Engineer: The target is a BFN domain-containing protein from a Planctomycetota bacterium: MSRTLAHVTKLVQVDGHSHQLLHISEVDGERTLEVMIERNALIAIRSALVGEKNTRPITSDLCTSIIHGLNGTVHETEIHHFDNGTYFAELRLSDSSGKAISIDCRPSDAIAVCLQVNAPIYISETVWDKV

The starting nanobody, numbered sequentially, is: QVQLVESVGGLVQPGDSLRLSCAASGPYARFYGMAWFRQVPGKEREFVSHILRGGSTKYADSVEGRFTISRDSAKRTVYLQMNTLAPEDTAAYYCAAGIRYLDEEGDVKRKDSWGQGTLVTVSS

Modelled complex:
Amino acid sequence: MSRTLAHVTKLVQVDGHSHQLLHISEVDGERTLEVMIERNALIAIRSALVGEKNTRPITSDLCTSIIHGLNGTVHETEIHHFDNGTYFAELRLSDSSGKAISIDCRPSDAIAVCLQVNAPIYISETVWDKV
Amino acid sequence: QVQLVESVGGLVQPGDSLRLSCAASGPYARFYGMAWFRQVPGKEREFVSHILRGGSTKYADSVEGRFTISRDSAKRTVYLQMNTLAPEDTAAYYCAAGIRYLDEEGDVKRKDSWGQGTLVTVSS
Repeated sequence: MSRTLAHVTKLVQVDGHSHQLLHISEVDGERTLEVMIERNALIAIRSALVGEKNTRPITSDLCTSIIHGLNGTVHETEIHHFDNGTYFAELRLSDSSGKAISIDCRPSDAIAVCLQVNAPIYISETVWDKV
Repeated sequence: QVQLVESVGGLVQPGDSLRLSCAASGPYARFYGMAWFRQVPGKEREFVSHILRGGSTKYADSVEGRFTISRDSAKRTVYLQMNTLAPEDTAAYYCAAGIRYLDEEGDVKRKDSWGQGTLVTVSS
């Protein structure tokens, strides 16, 4: 497997700017991926990461509730591709029968979902090589 | 402030079972995980079991197969079911809960909260 385990290490909210910064670092290494994300994505990741109580469920809460309501399991996400400034991730889950399901995702959405259920985040070596 | 309150422990006989509970109170947070540790006087506090937010569990080798960690549906109370207790299980049992937060620079930090501990004595 040419991928490494990673975790969210920093979120930078920049007032007055449309883009915010997400840091994803290797668990057992020194490499860090810096991803520009939208303000709403930062809110979802921050909420999932720190566990703050929201007055109403946000979209990522709804996604997790739908998966669990259908007896699915979130297994992991992998950021597996980088092309022309865009990162590509898969959210990997299983249905109630254990059938594997992979869903194309923005990294920010996949990370928010995985953080809610403490599922691992991976970054492929091909992504590391291009950053 | 998050506060953790353990149930009263007890004095039991070898082979008995005992169930500990730990309830979290204070400002709501989605805990990263909840855990049990134990400490024999004069020794280091040792890991017993944890349950993470996603439901995965882990046990120390010394208790695996005998102890079971679980939590209520609201995920604010954790339980430790202790079966087949032996004198070597005698210890103060501590509940812990982990939360994450962001510092002023945006760095992800972790904070653990601890209960006061409860004594479990298994007679010899």

Analyst: All structures and binding changes here are computed predictions, not experimental observations.

Engineer: Do the binder edits A to T at position 29, L to T at 52 and V to T at 108 mature affinity?

Analyst: No, predicted affinity erodes sharply, and no reliable pose emerges. Binder V108 pairs backbones with target T9 and nestles against target V8, T9 and L49. Threonine's hydroxyl may suit that greasy patch poorly, though the other edits could contribute.

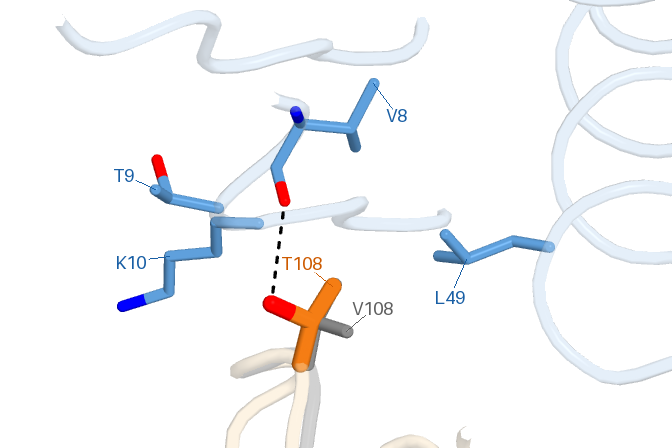
V to T at 108, old side chain gray and new orange, with target V8, T9, K10 and L49 in blue. Throughout, dashed lines are the polar contacts of just the one model drawn; the text follows the consensus of the predictions, so the two can differ.

Engineer: Are Y to R at 28, R to K at 53 and G to D at 106 deleterious?

Analyst: Yes, predicted binding falls, leaving placement uncertain. The parent's R53 hydrogen-bonds to the backbone of target A48 and L115. Lysine may not bridge them, but its effect isn't isolated.

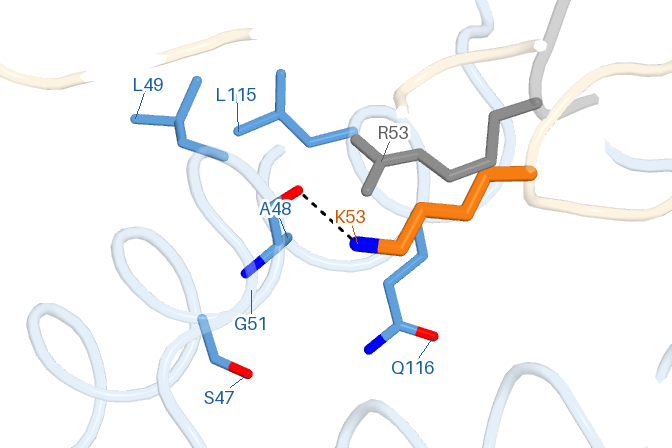
R to K at 53, with target A48, L115 and Q116.

Engineer: Will A to L at 29, L to W at 52 and G to A at 106 strengthen engagement?

Analyst: No, modelled engagement is far weaker, without a dependable pose. Binder G106 shares a backbone hydrogen bond with target L11, and even a methyl group might disturb it. The other enlarged residues are also suspects.

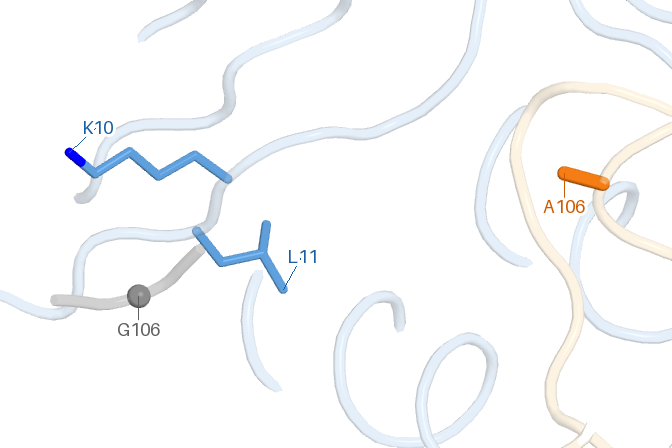
G to A at 106, overlaid on the parent's pose, with target K10 and L11.

Engineer: Do Y to Q at 28, G to L at 54 and Y to F at 101 weaken binding?

Analyst: Yes, they are predicted to, and the docking becomes unclear. The parent's G54 bonds backbone to backbone with target V117, so leucine may crowd that close approach.

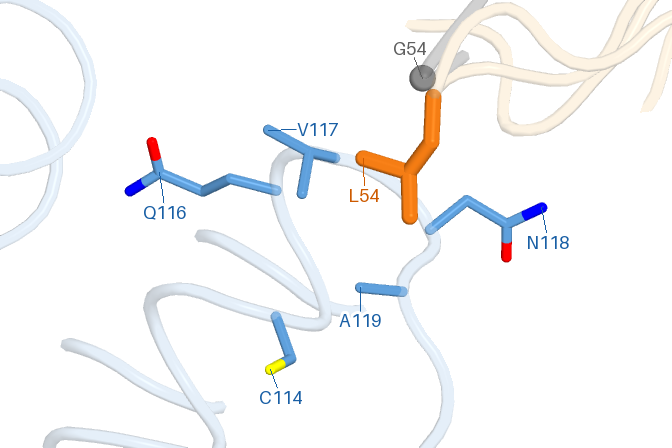
G to L at 54, overlaid on the parent's pose, with target V117 and N118.

Engineer: With Y to P at 28, R to K at 100 and D to V at 107, does the candidate hold on as well?

Analyst: Yes, about as well in the prediction, so the parent stays. Binder K100 and V107 still rest against target L49 and K10, respectively. Salt bridges to target K10 and D61 disappear, suggesting neither is essential.

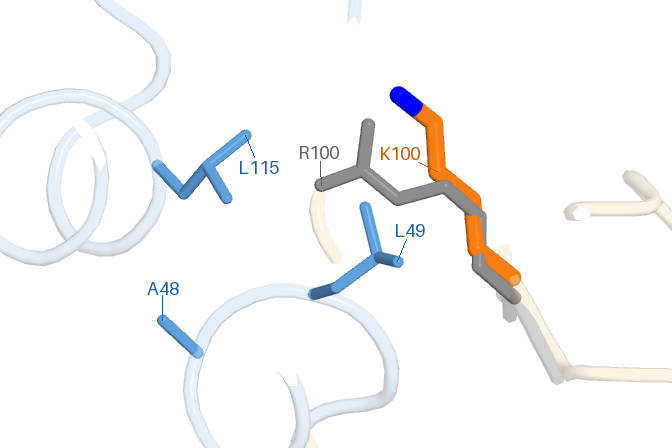
R to K at 100, with target A48, L49 and L115.

Engineer: Is R to I at position 100 bad news?

Analyst: No, it's predicted to be neutral, and isn't kept. Isoleucine preserves the contact with target L49, which probably needs hydrocarbon more than charge. Elsewhere, contacts with target V50 appear, while those with target Q116 and V117 lapse.

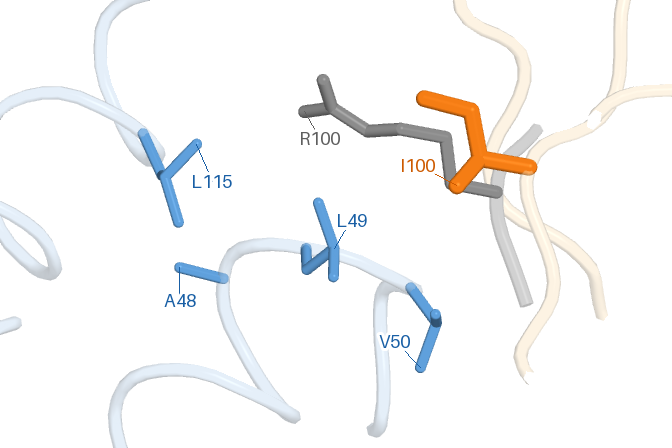
R to I at 100, with target L49 and V50.

Engineer: Would Y to N at 28, R to N at 30 and R to Y at 100 count as affinity maturation?

Analyst: No, computed affinity stays flat and the parent remains. Binder Y100 also leans on target L49. Binder N30 gives up the hydrogen bond to target G51 and salt bridge to target D61, with no evident net cost.

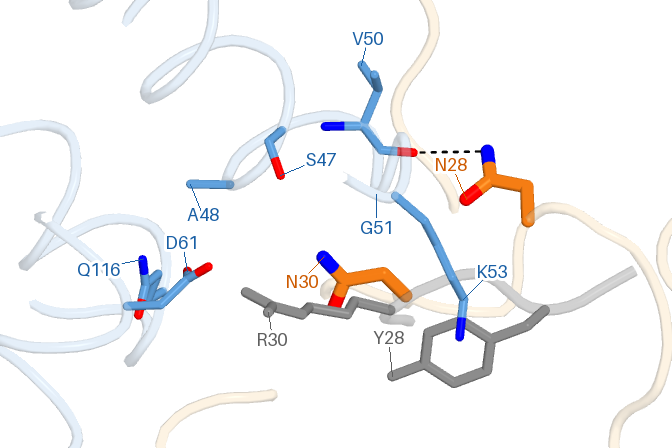
R to N at 30 and Y to N at 28, with target A48, G51 and D61.

Engineer: Do Y to K at 28, L to F at 52 and Y to F at 101 harm binding?

Analyst: No, they are modelled as neutral and aren't retained. Binder F52 meets target N118 more fully, F101 still grazes target V50, and K28 finds no lasting partner. Contacts lost with target D61, Q116 and V117 may offset any gain.

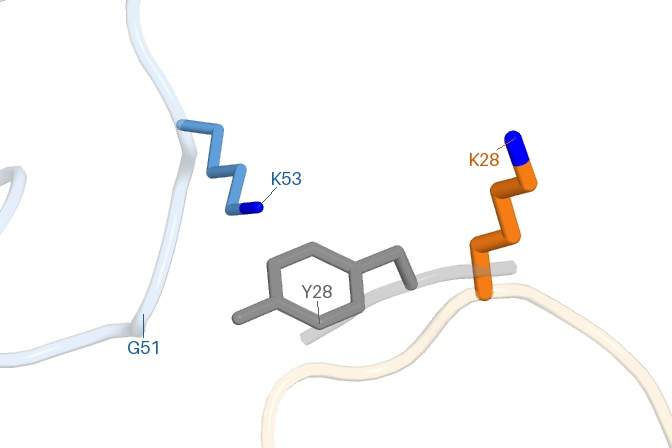
Y to K at 28, with target G51 and K53.

Engineer: Will Y to N at 28, G to V at 106 and D to N at 107 tighten the grip?

Analyst: No, the expected grip is much weaker, with no trustworthy pose. Earlier candidates tolerate N28 and an uncharged 107, so I suspect branched valine disrupts the backbone pairing with target L11.

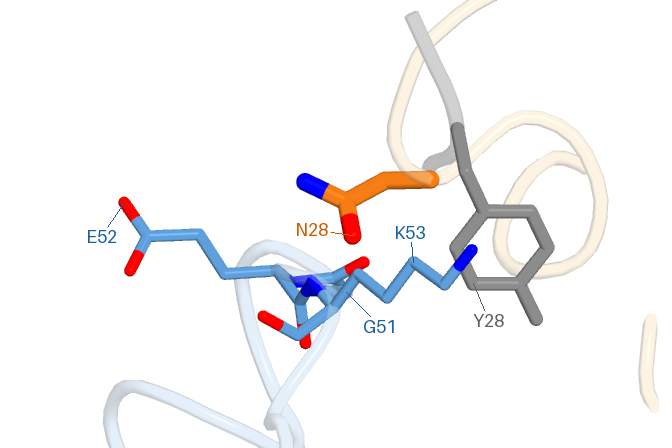
Y to N at 28, overlaid on the parent's pose, with target G51, E52 and K53.

Engineer: Does L to W at position 102 weaken binding?

Analyst: Yes, predicted binding drops steeply, and this edit alone leaves the pose unresolved. Binder L102 fits against target L11 and R46, where tryptophan's rigid rings are probably too bulky.

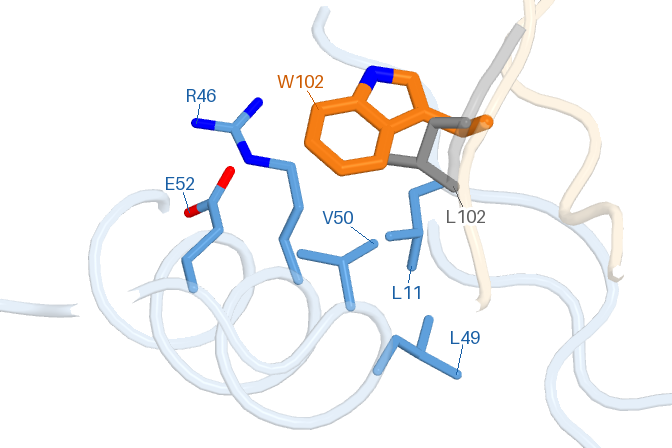
L to W at 102, with target L11, R46 and L49.

Engineer: Does the hold survive Y to D at 28, R to Y at 53 and G to L at 106?

Analyst: No, the computed hold is far poorer, with no convincing placement. Tyrosine may miss arginine's bonds to the target backbone, and leucine may obstruct the approach to target L11. This candidate can't separate those effects.

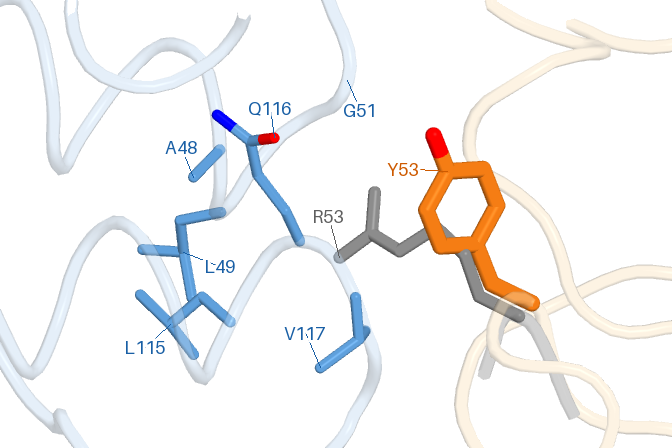
R to Y at 53, overlaid on the parent's pose, with target A48, L115 and Q116.

Engineer: Does D to Y at position 107 spell trouble?

Analyst: No, predicted binding rises, and this becomes the parent. Tyrosine stays against target K10 without the salt bridge, perhaps because its ring suits lysine's hydrocarbon stem. The gain comes despite binder G54 losing its bond to target V117.

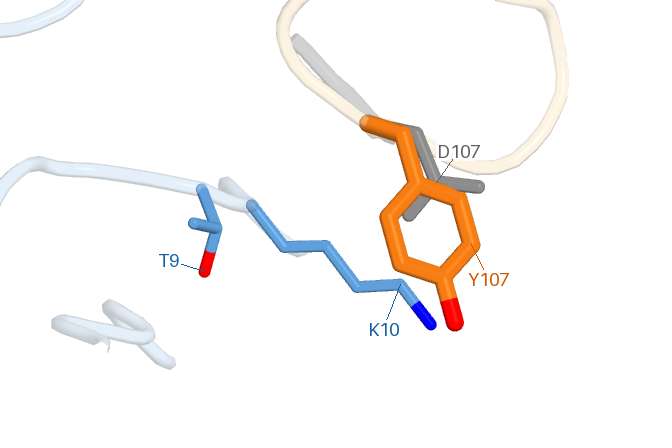
D to Y at 107, with target T9 and K10.

Engineer: Do G to L at 33, I to Q at 99 and Y to W at 101 mature affinity?

Analyst: Yes, predicted affinity improves greatly, and all three carry forward. Their own contacts explain little: L33 skims target N118, W101 skims target V50, and Q99 has no consistent target partner.

The pose shifts, however. Binder H50, L52 and R30 settle against target N118, V117 and E52, respectively, while binder R53 loses its bond to target A48. The edits may jointly reseat the loops.

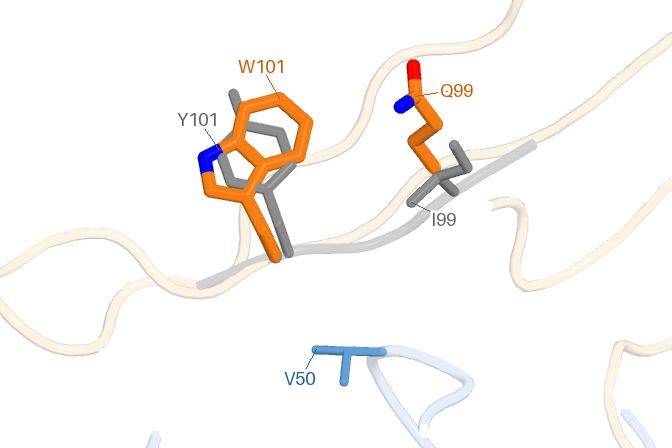
Y to W at 101 and I to Q at 99, with target V50.

Engineer: Is Y to N at position 107 deleterious?

Analyst: No, it's neutral in the prediction, so tyrosine stays. Asparagine also lies against target K10, suggesting that this parent doesn't need a ring there.

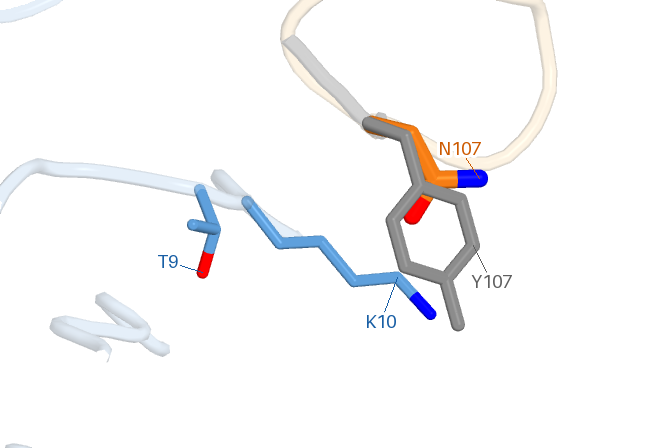
Y to N at 107, with target T9 and K10.

Engineer: Will G to L at position 106 let the binder engage more strongly?

Analyst: No, predicted engagement is far weaker, with no credible pose. This isolates the position shared by several weakened candidates. Glycine probably permits a backbone shape or close fit at target L11 that side chains hinder.

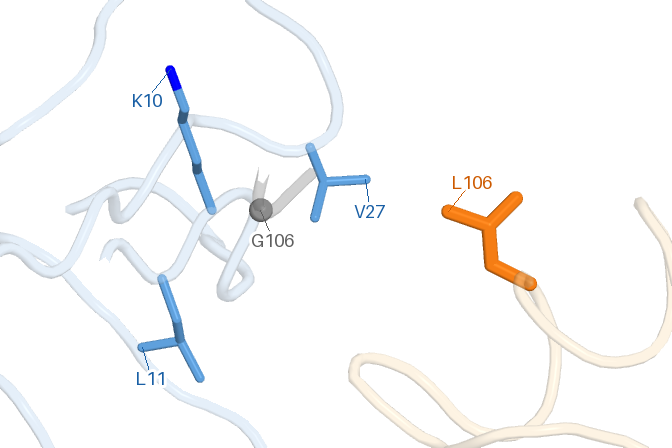
G to L at 106, overlaid on the parent's pose, with target K10, L11 and V27.

Engineer: Do R to N at 30, R to N at 53 and R to E at 110 weaken binding?

Analyst: No, they strengthen modelled binding, giving a new parent. Binder N53 keeps the hydrogen bond to target G51's backbone that arginine makes in the shifted pose. Binder N30 loses a salt bridge to target E52, and E110 has no stable target contact. The contacts don't explain the gain, though reduced positive charge might contribute.

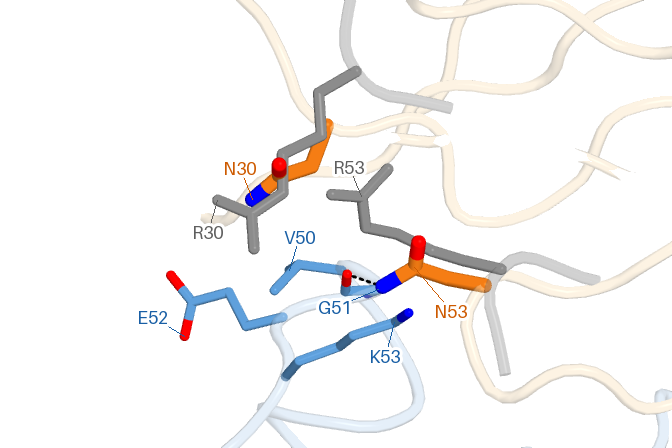
R to N at both 53 and 30, with target G51, E52 and K53.

Engineer: With Y to Q at 32, S to A at 56 and G to D at 106, does it hold on as well?

Analyst: No, it's expected to hold far less well, and its placement is doubtful. The parent's Y32 brushes target L49 through G51, and its S56 rests on target V117. Either could matter, but losing glycine is the likeliest cause.

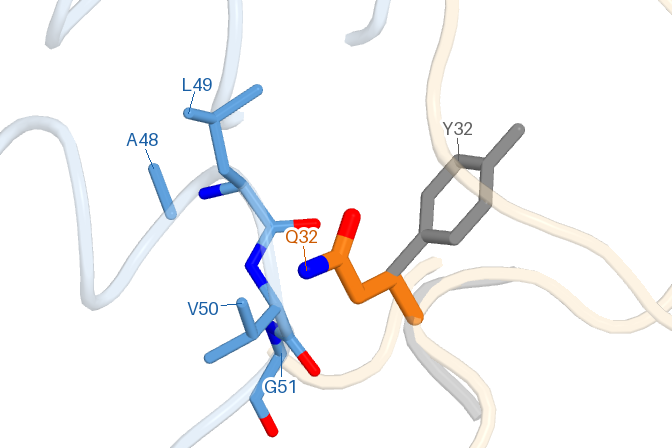
Y to Q at 32, overlaid on the parent's pose, with target L49, V50 and G51.

Engineer: Which design comes out best?

Analyst: The parent carrying N30, L33, N53, Q99, W101, Y107 and E110 has a confidently modelled interface and far better predicted binding than the start: QVQLVESVGGLVQPGDSLRLSCAASGPYANFYLMAWFRQVPGKEREFVSHILNGGSTKYADSVEGRFTISRDSAKRTVYLQMNTLAPEDTAAYYCAAGQRWLDEEGYVKEKDSWGQGTLVTVSS

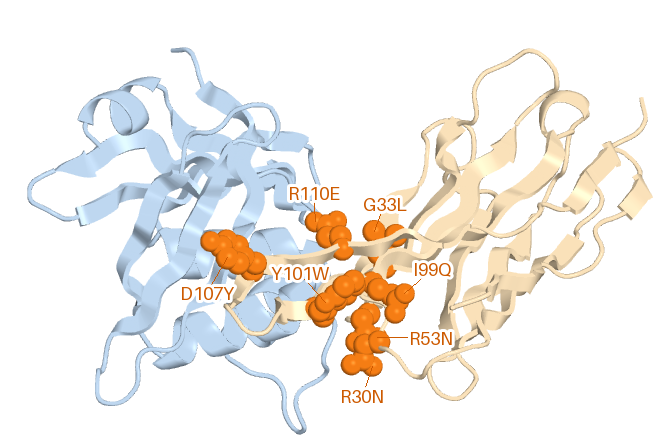
The final complex, target pale blue and binder pale orange, with side chains changed from the start as orange spheres.

Engineer: What does this target want from a binder?

Analyst: The predictions favor a CDR3 loop that pairs backbones with the target's strand, binder G106 with target L11 and binder V108 with target T9. Around that, they favor leucine at 102, an uncharged residue such as tyrosine or asparagine at 107, and enough hydrocarbon at 100 to cover target L49.

In CDR2, binder H50, L52 and S56 cover target V117 and N118, while polar N53 bonds to the backbone of target G51. The binder's L33, Q99 and W101 are favored as a group, as are N30, N53 and E110.

The predictions argue against replacing G106, putting tryptophan's bulk at 102 and, less certainly, making 108 polar. The starting salt bridges appear dispensable.